Tuning a helical minibinder against a DsrE family protein

The site on this target, a DsrE family protein from Undibacterium, posed a mixed chemical problem. A patch of leucine, methionine and alanine lay among acidic and basic side chains and exposed loop backbone, so a binder had to cover a greasy surface while accommodating the polar groups around it.

Target sequence: MTKSLLLAGSLLLSGIASADSYVEPKITHATYGDVNIVVPVTSGDSSVWQLKLANIQNAMNAAQQFGGHLSVKVVNYGPGLELLAQKNNGIAKAVNDLRARGVQFLVCDQTLKRMNLDFHTLNGVSDTDVVPAGFLEVGWLQTQQYKVDPMN

Starting binder, 67 residues: SPPMTFEEAMARMEEAAKKGNFDEAMQIMEEYLGNSKDLSKEERAEAFEAGVDMLDRQRKLWRAANQ

Predicted structure:
Amino acid sequence: MTKSLLLAGSLLLSGIASADSYVEPKITHATYGDVNIVVPVTSGDSSVWQLKLANIQNAMNAAQQFGGHLSVKVVNYGPGLELLAQKNNGIAKAVNDLRARGVQFLVCDQTLKRMNLDFHTLNGVSDTDVVPAGFLEVGWLQTQQYKVDPMN
Amino acid sequence: SPPMTFEEAMARMEEAAKKGNFDEAMQIMEEYLGNSKDLSKEERAEAFEAGVDMLDRQRKLWRAANQ
């Protein structure tokens, strides 16, 4: 039923009952230029992951649309390390899609040490993705023209 | 105090996950893996994968019950 809504450029439509409160605005904006954002991921909650990953995708698209380029580094530490344990699911697909767009997913070595975990067990993580401490990396990247995503 | 067994860790993780406390569940897994000095590299990876798989199932259940 709802699947046919995705098909129905015609008809059918079939019942798309929409609340048409949204009105498409005429958006103008200055050219974004180069924007760099570091995104900390410290939660094992998939709804947090979904929101952050979707926001990155949307922001990269908006930057491109308005004459800019968004560079993103995601820093995973503590419970957030589990984001990079996702395999063969929608979260893993979103991570891989963003990697293909140039987003780097960084991993905290202190979390790896506390778990005594080989980083090769994580989705797509190489030596160059491991940083000494995730908390420190977020701070250091802000000295490297990155602005932090303020959401926890 | 004595380190958790794998069975204790999984039970505590599952209990936390059923309450929606997935940050706590991951912290329990970190504690278990960090304190379990007798696991081989392979056993550690297997324990981690098992915990992740269980938490993935619990997320689906929690989401279904709370949406």
């Amino acid at each position: 039923m709802t699947k046919s809504l995705l098909l129905a450029g015609s008809l059918l439509l079939s019942g798309i009952a929409s609340a048409d409160s949204y009105v498409e605005p005429k958006i103008t904006h200055a050219t974004y230029g180069d924007v760099n954002i570091v995104v900390p991921v410290t939660s094992g909650d998939s709804s947090v992951w979904q929101l952050k990953l979707a926001n990155i995708q949307n922001a990269m698209n908006a930057a491109q649309q308005f004459g800019g380029h968004l560079s993103v580094k995601v820093v995973n530490y503590g419970p957030g390390l589990e984001l990079l344990a996702q395999k063969n699911n929608g979260i893993a697909k979103a991570v891989n899609d963003l990697r293909a767009r140039g987003v780097q997913f960084l991993v905290c070595d202190q979390t790896l040490k506390r778990m005594n975990l080989d980083f090769h067990t994580l989705n797509g993580v190489s030596d160059t993705d491991v940083v000494p401490a995730g908390f420190l990396e977020v701070g250091w990247l802000q000295t490297q023209q990155y602005k932090v995503d303020p959401m926890n | 105090s004595p380190p958790m067994t794998f069975e204790e860790a999984m039970a505590r993780m599952e209990e936390a996950a059923k309450k929606g406390n997935f940050d706590e569940a991951m912290q329990i897994m970190e504690e278990y893996l960090g304190n379990s000095k007798d696991l081989s590299k392979e056993e550690r990876a297997e324990a981690f994968e098992a915990g992740v798989d269980m938490l993935d199932r619990q997320r689906k259940l929690w989401r279904a019950a709370n949406q």

Binding was judged from modelled interfaces, so every structure and outcome here was computed rather than measured.

The binder met the target with its second and third helices. From helix 2, M26 lay against target P79 and E82, L33 touched M115, and E30 paired with R114. From helix 3, F48 sat among target L81, A85, M115, L117 and L122, while K41 paired with D118, R44 hydrogen-bonded to the N116 backbone, and R59 reached G44, W49 and E82. All mutations were in the binder, each set made on the best design so far.

Round 1 tried E49W, L55K and D56T, and affinity was estimated to be far lower than that of the starting design. In helix 3, E49 had formed a salt bridge with target K87, D56 had hydrogen-bonded to Q86, and L55 had grazed E82. Tryptophan could not keep that salt bridge, but the variant had no reliable placement on the target, leaving the cause open.

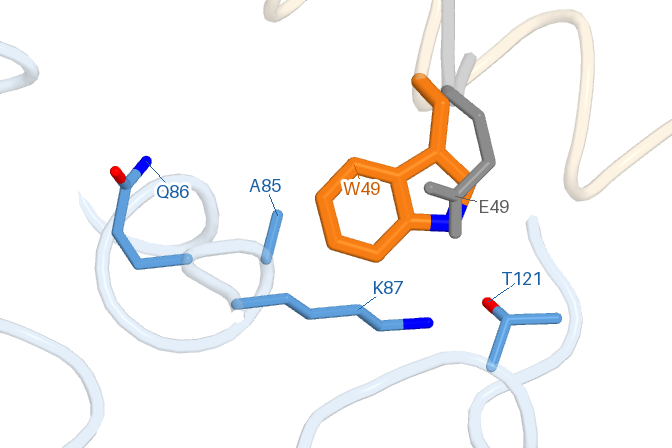
E49W near target A85, Q86, K87 and T121, with the old side chain gray, the new one orange and target residues blue. These views use one predicted model apiece and draw its polar contacts as dashes; the text goes by what most predictions agree on, which may be fewer bonds.

In round 2, with F22R, M29F, L33F and R44K in the sequence, predicted affinity fell sharply. F22 and M29 had been marginal contacts, whereas L33 had rested on target M115 and R44 had held the N116 backbone. Lysine offers fewer hydrogen-bonding options than arginine, though without a dependable complex no single mutation could be blamed.

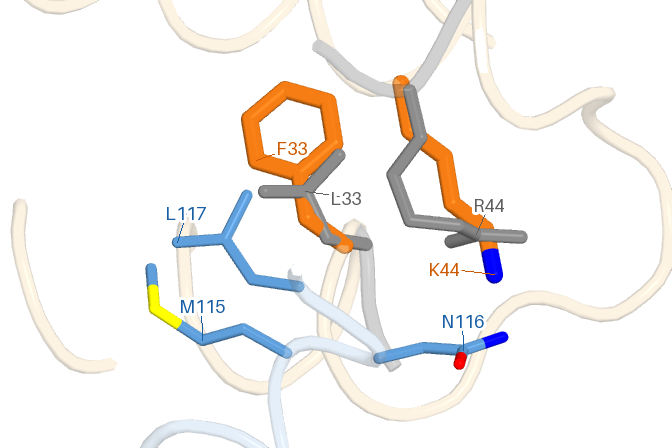
L33F and R44K, overlaid on the earlier pose, by target M115, N116 and L117.

Round 3 brought E7D, M26F and M29K, which appeared to boost binding in the model. Position 7, in helix 1, made no steady contact either way. F26 kept methionine's contacts with target P79 and E82 and added G78 and M115, while K29 gained a salt bridge to E82. Binder R44 also picked up the M115 backbone, although D23 lost its hydrogen bonds. A broader hydrophobic face and a complementary charge probably shared the credit, and all three mutations were carried forward.

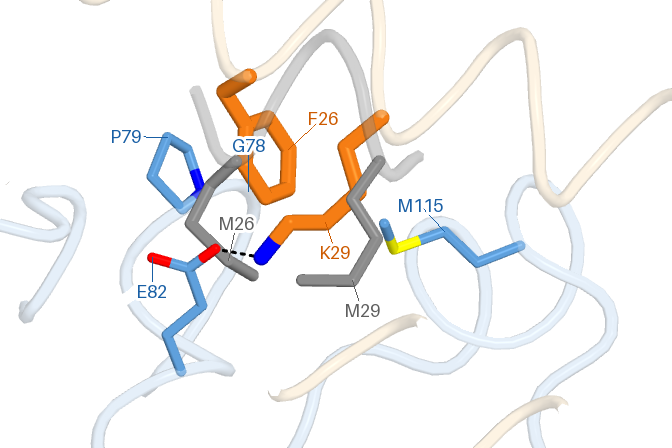
M26F and M29K against target G78, P79, E82 and M115.

In round 4, the computed effect of K29S, E30L, G34M and E49V on binding was a large reduction. S29 lost the salt bridge to target E82, and L30 still touched R114 and M115 but had no charge to offer the arginine. M34 gained some packing on R114, and V49 stayed peripheral. The lost ion pairs were the likeliest cost.

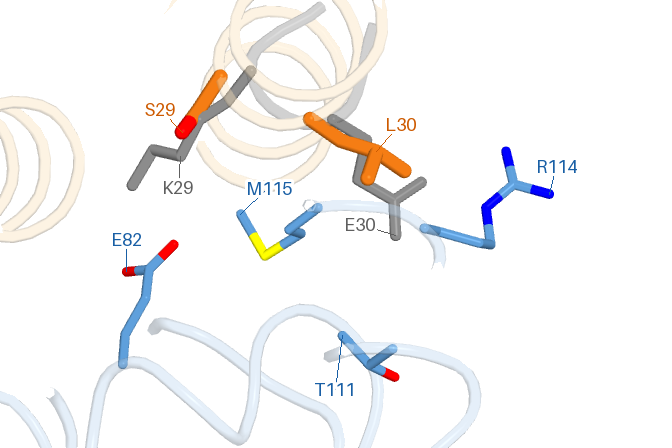
E30L and K29S near target E82, T111, R114 and M115.

Round 5 tested L33M, F48L and R59L, and predicted affinity came out far down, with no trustworthy binding mode. L33 had touched target M115, F48 had covered the hydrophobic patch, and R59 had lain along G44 and D45. Shrinking the aromatic residue and removing the charge were both plausible causes.

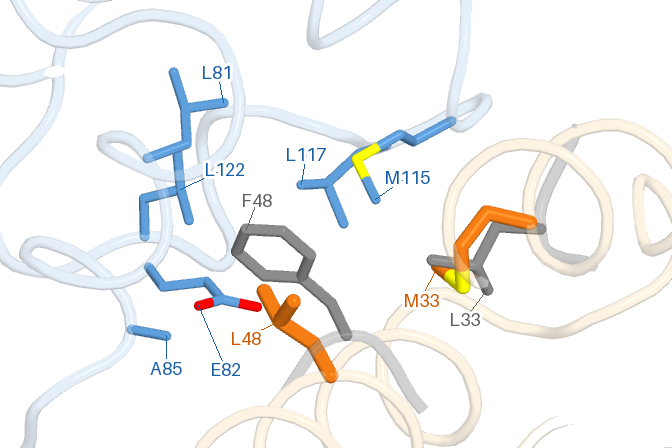
F48L and L33M, overlaid on the earlier pose, by target L81, A85, M115 and L117.

Under round 6's E30D, A45L, E49Q and R63N, interaction with the target was predicted to be disfavoured. D30 kept the salt bridge to target R114, L45 touched T121 as alanine had, and Q49 made no steady contact. N63 traded a salt bridge with D45 for a hydrogen bond to S46. Binder R44 also lost its hydrogen bond to the N116 backbone, but with gains elsewhere, the contacts gave no clear explanation.

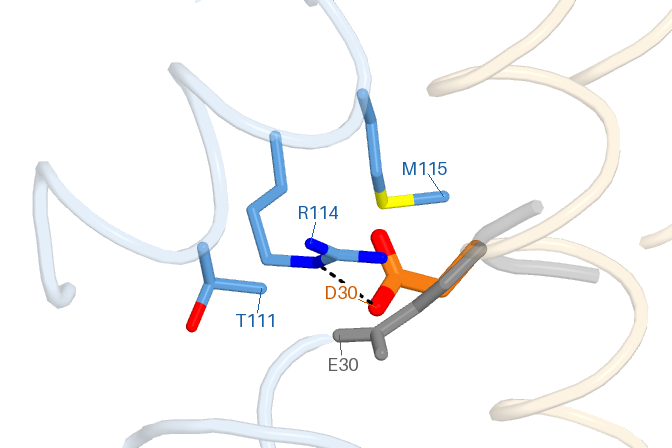
E30D beside target T111, R114 and M115.

Round 7 combined E30W and K41R, and affinity was estimated to be lower than that of the best design so far. R41 preserved lysine's pairing with target D118. W30 spread onto G78 and T111 but gave up the salt bridge to R114, and binder R44 let go of the M115 backbone. Extra surface apparently did not repay those polar losses.

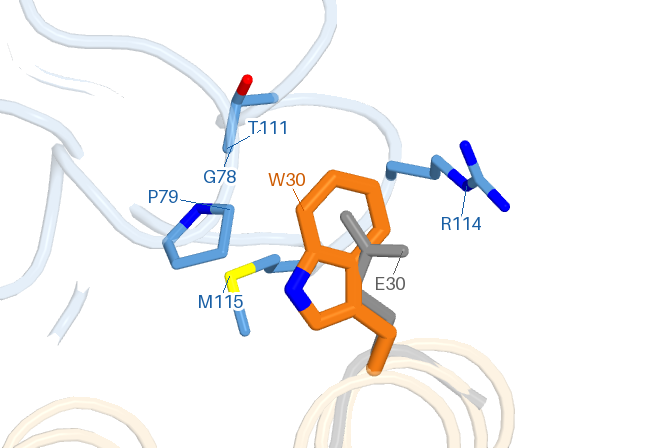
E30W among target G78, T111, R114 and M115.

Once F48I and R63M were introduced in round 8, predicted affinity was much lower and the binder found no convincing position. Methionine could not reproduce R63's salt bridge to target D45. Isoleucine, shorter and branched near the backbone, probably could not span the patch from L81 to L122 as phenylalanine had.

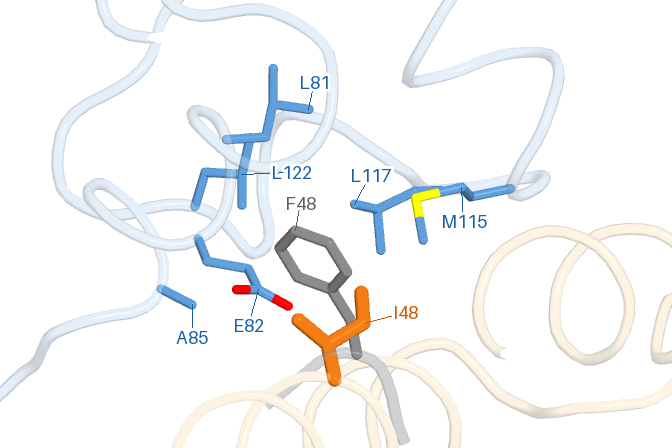
F48I, overlaid on the earlier pose, by target L81, A85, M115, L117 and L122.

In round 9, F48W and R59V appeared to compromise modelled binding severely. Tryptophan may have been too bulky for F48's space between target L81, M115 and L117, and valine lacked the reach and charge R59 had offered near G44 and D45. No reliable complex emerged to separate these ideas.

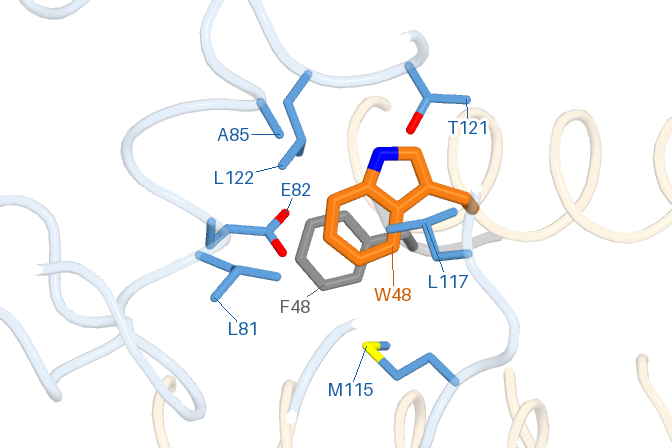
F48W near target L81, A85, M115, L117 and L122.

For round 10's E49K, V52D and R59H, the predicted effect was a steep reduction in binding, again without a credible pose. E49 had only brushed target A85 and K87, but V52 had packed against E82, where an aspartate would be expected to meet repulsion. Histidine also shortened R59's reach toward G44 and D45.

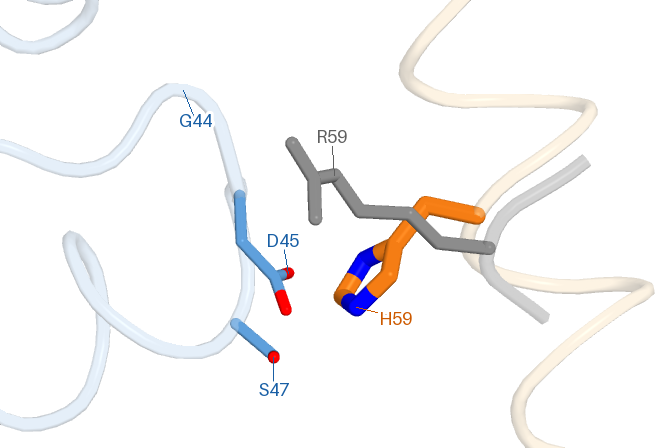
R59H, overlaid on the earlier pose, by target G44, D45 and S47.

Round 11 paired E30D with V52D, and computed affinity went far down, with the binder's placement unresolved. D30 had still paired with target R114 in round 6, so suspicion fell mainly on V52D, which put a carboxylate where valine had touched target E82.

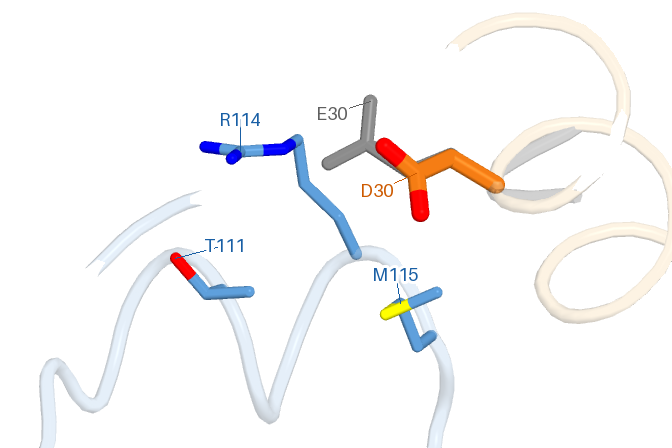
E30D, overlaid on the earlier pose, by target T111, R114 and M115.

With K29E and F48L in round 12, the interaction was predicted to be disfavoured. E29 replaced the salt bridge to target E82 with like charges close together. L48 kept A85 and L117 but lost L81, E82, M115 and L122, so leucine evidently covered less of the patch. Either change could have contributed.

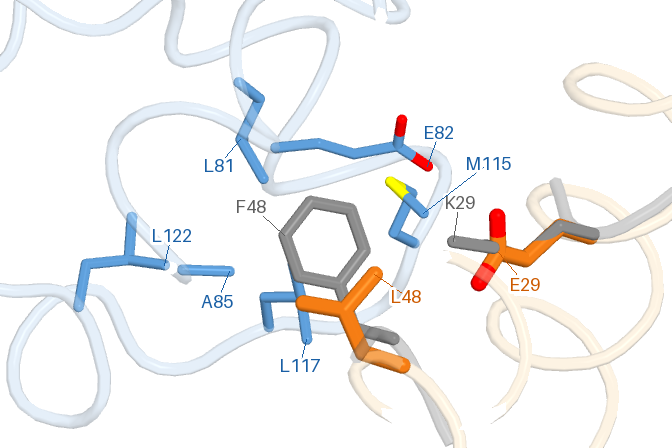
F48L and K29E near target L81, E82, A85, M115 and L117.

Round 13 made E49M and R63K, and affinity was estimated to be higher than that of the best design so far. M49 settled on target A85, which glutamate had only skimmed. K63 kept the salt bridge to D45 and added a hydrogen bond to S47. These gains seem to have outweighed lost packing on M115 and T121, and both mutations were kept.

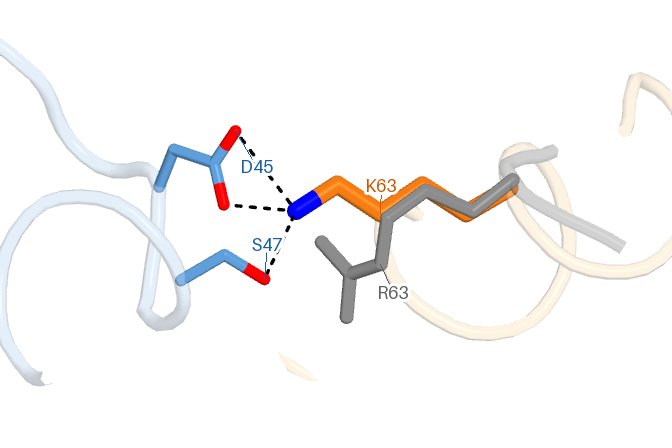
R63K by target D45 and S47, with the old binder overlaid on the new pose.

After K41E and R44Q in round 14, predicted affinity was far lower. K41 had paired with target D118, and R44 had hydrogen-bonded to the backbone of M115 and N116 while lying against N116 and L117. Neither replacement made steady contact, suggesting that this acidic loop, with its exposed backbone, suited long, positive side chains.

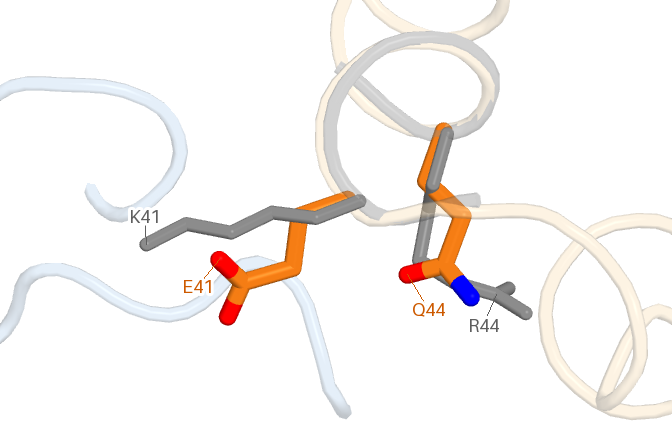
R44Q and K41E, with the old binder overlaid on the new pose and no target residue near enough to draw.

In round 15, F26Y and K29E appeared to weaken modelled binding greatly. Y26 retained phenylalanine's packing and added a hydrogen bond to the target G78 backbone, while E29 again faced E82 with the same charge. Repulsion was the visible defect, though a cost from burying the tyrosine hydroxyl could not be excluded.

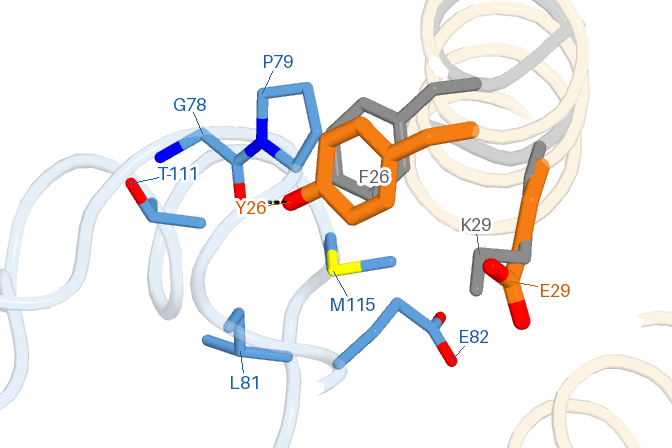
F26Y and K29E near target G78, P79, E82 and M115.

The computed effect of round 16's K29N, E30D, R59N and K63R was a large reduction in binding. Asparagine could not preserve K29's salt bridge to target E82 and was probably too short to reach the G44 backbone as R59 had. D30 and R63 had each formed salt bridges in earlier models, but this complex was too uncertain to assign blame.

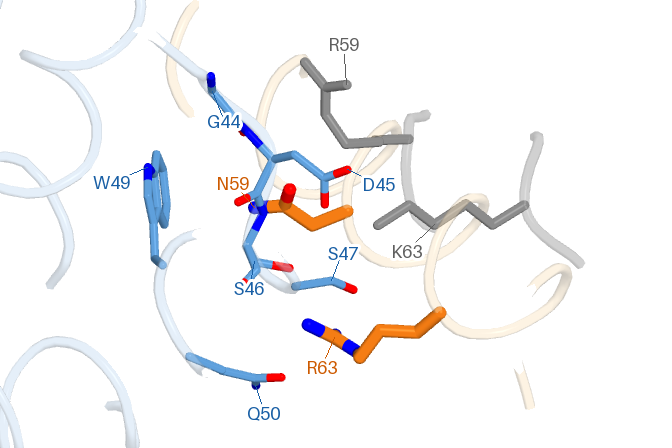
K63R and R59N, overlaid on the earlier pose, by target G44, D45, S46 and S47.

Round 17 tried P2S, A16E, D56N and K63I, and predicted affinity went up. Positions 2 and 16 stayed clear of the target. N56 kept the hydrogen bond to target Q86 while removing a negative charge near E82, a plausible source of the gain. I63 gave up lysine's bonds to D45 and S47, so these were apparently dispensable, and binder F22 and D23 gained contacts with target G44. All four mutations were carried forward.

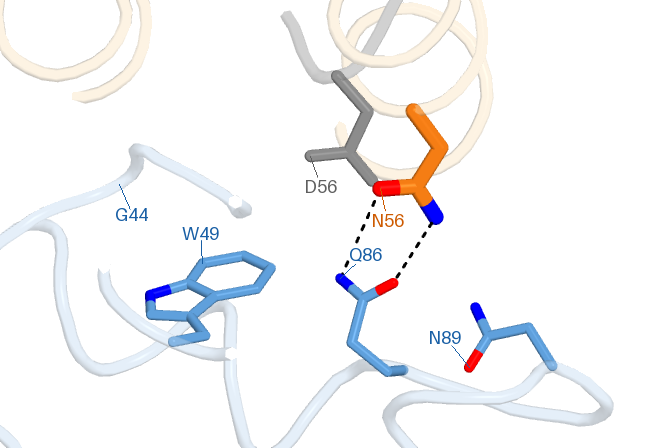
D56N near target G44, W49, Q86 and N89.

Under round 18's K29A, L33F, G34A and A45K, the interaction was predicted to be strongly disfavoured. F33 and K45 touched target M115 and T121 as their predecessors had, and A34 remained marginal. A29 lost the salt bridge to E82, and packing by binder F26, E30 and R44 thinned. The missing lysine was a likely contributor, though it was not tested alone.

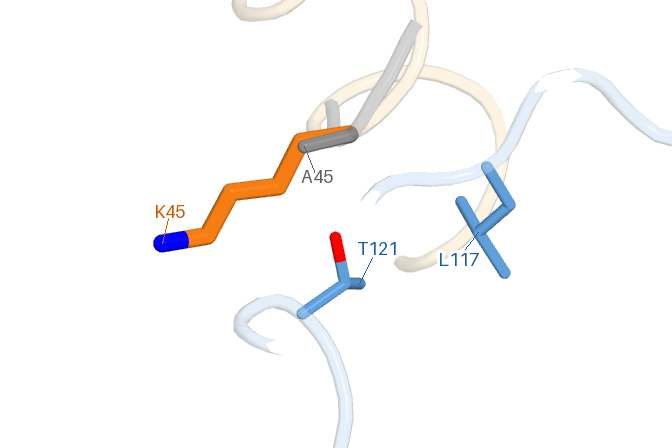
A45K beside target L117 and T121.

The best design overall came from round 17 and carried P2S, E7D, A16E, M26F, M29K, E49M, D56N and R63I. Its interface was confidently modelled, and it was predicted to bind far better than the start.

Final sequence: SSPMTFDEAMARMEEEAKKGNFDEAFQIKEEYLGNSKDLSKEERAEAFMAGVDMLNRQRKLWIAANQ

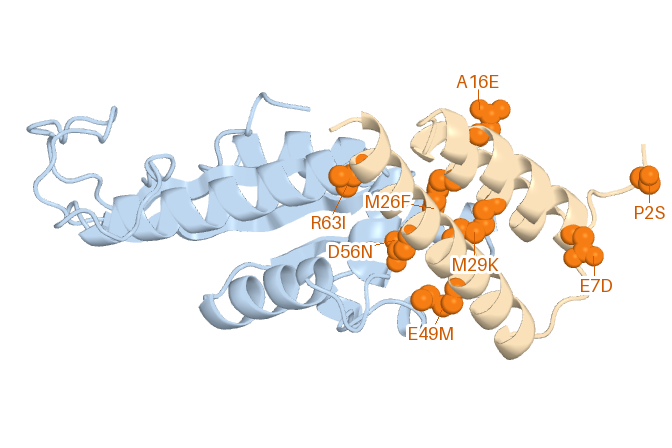
The final complex, with the target pale blue, the binder pale orange and side chains that differ from the start as orange spheres.

Because mutations came in groups, the preferences at individual positions remained inferences. The predictions favoured phenylalanine at binder position 26, over target G78, P79 and M115, and at 48, over A85, M115, L117 and L122, with L33, M49 and V52 adding nonpolar packing. Around that core they favoured complementary polar groups: K29 and R59 for target E82, E30 for R114, K41 near D118, R44 for the M115 and N116 backbone, and a neutral N56 for Q86.

The changes to avoid, by the same predictions, were acidic residues near target E82, especially at binder positions 29 and 52, a smaller or larger side chain at 48, loss of the negative charge at 30, and replacement of the long basic residues at 29, 44 and 59.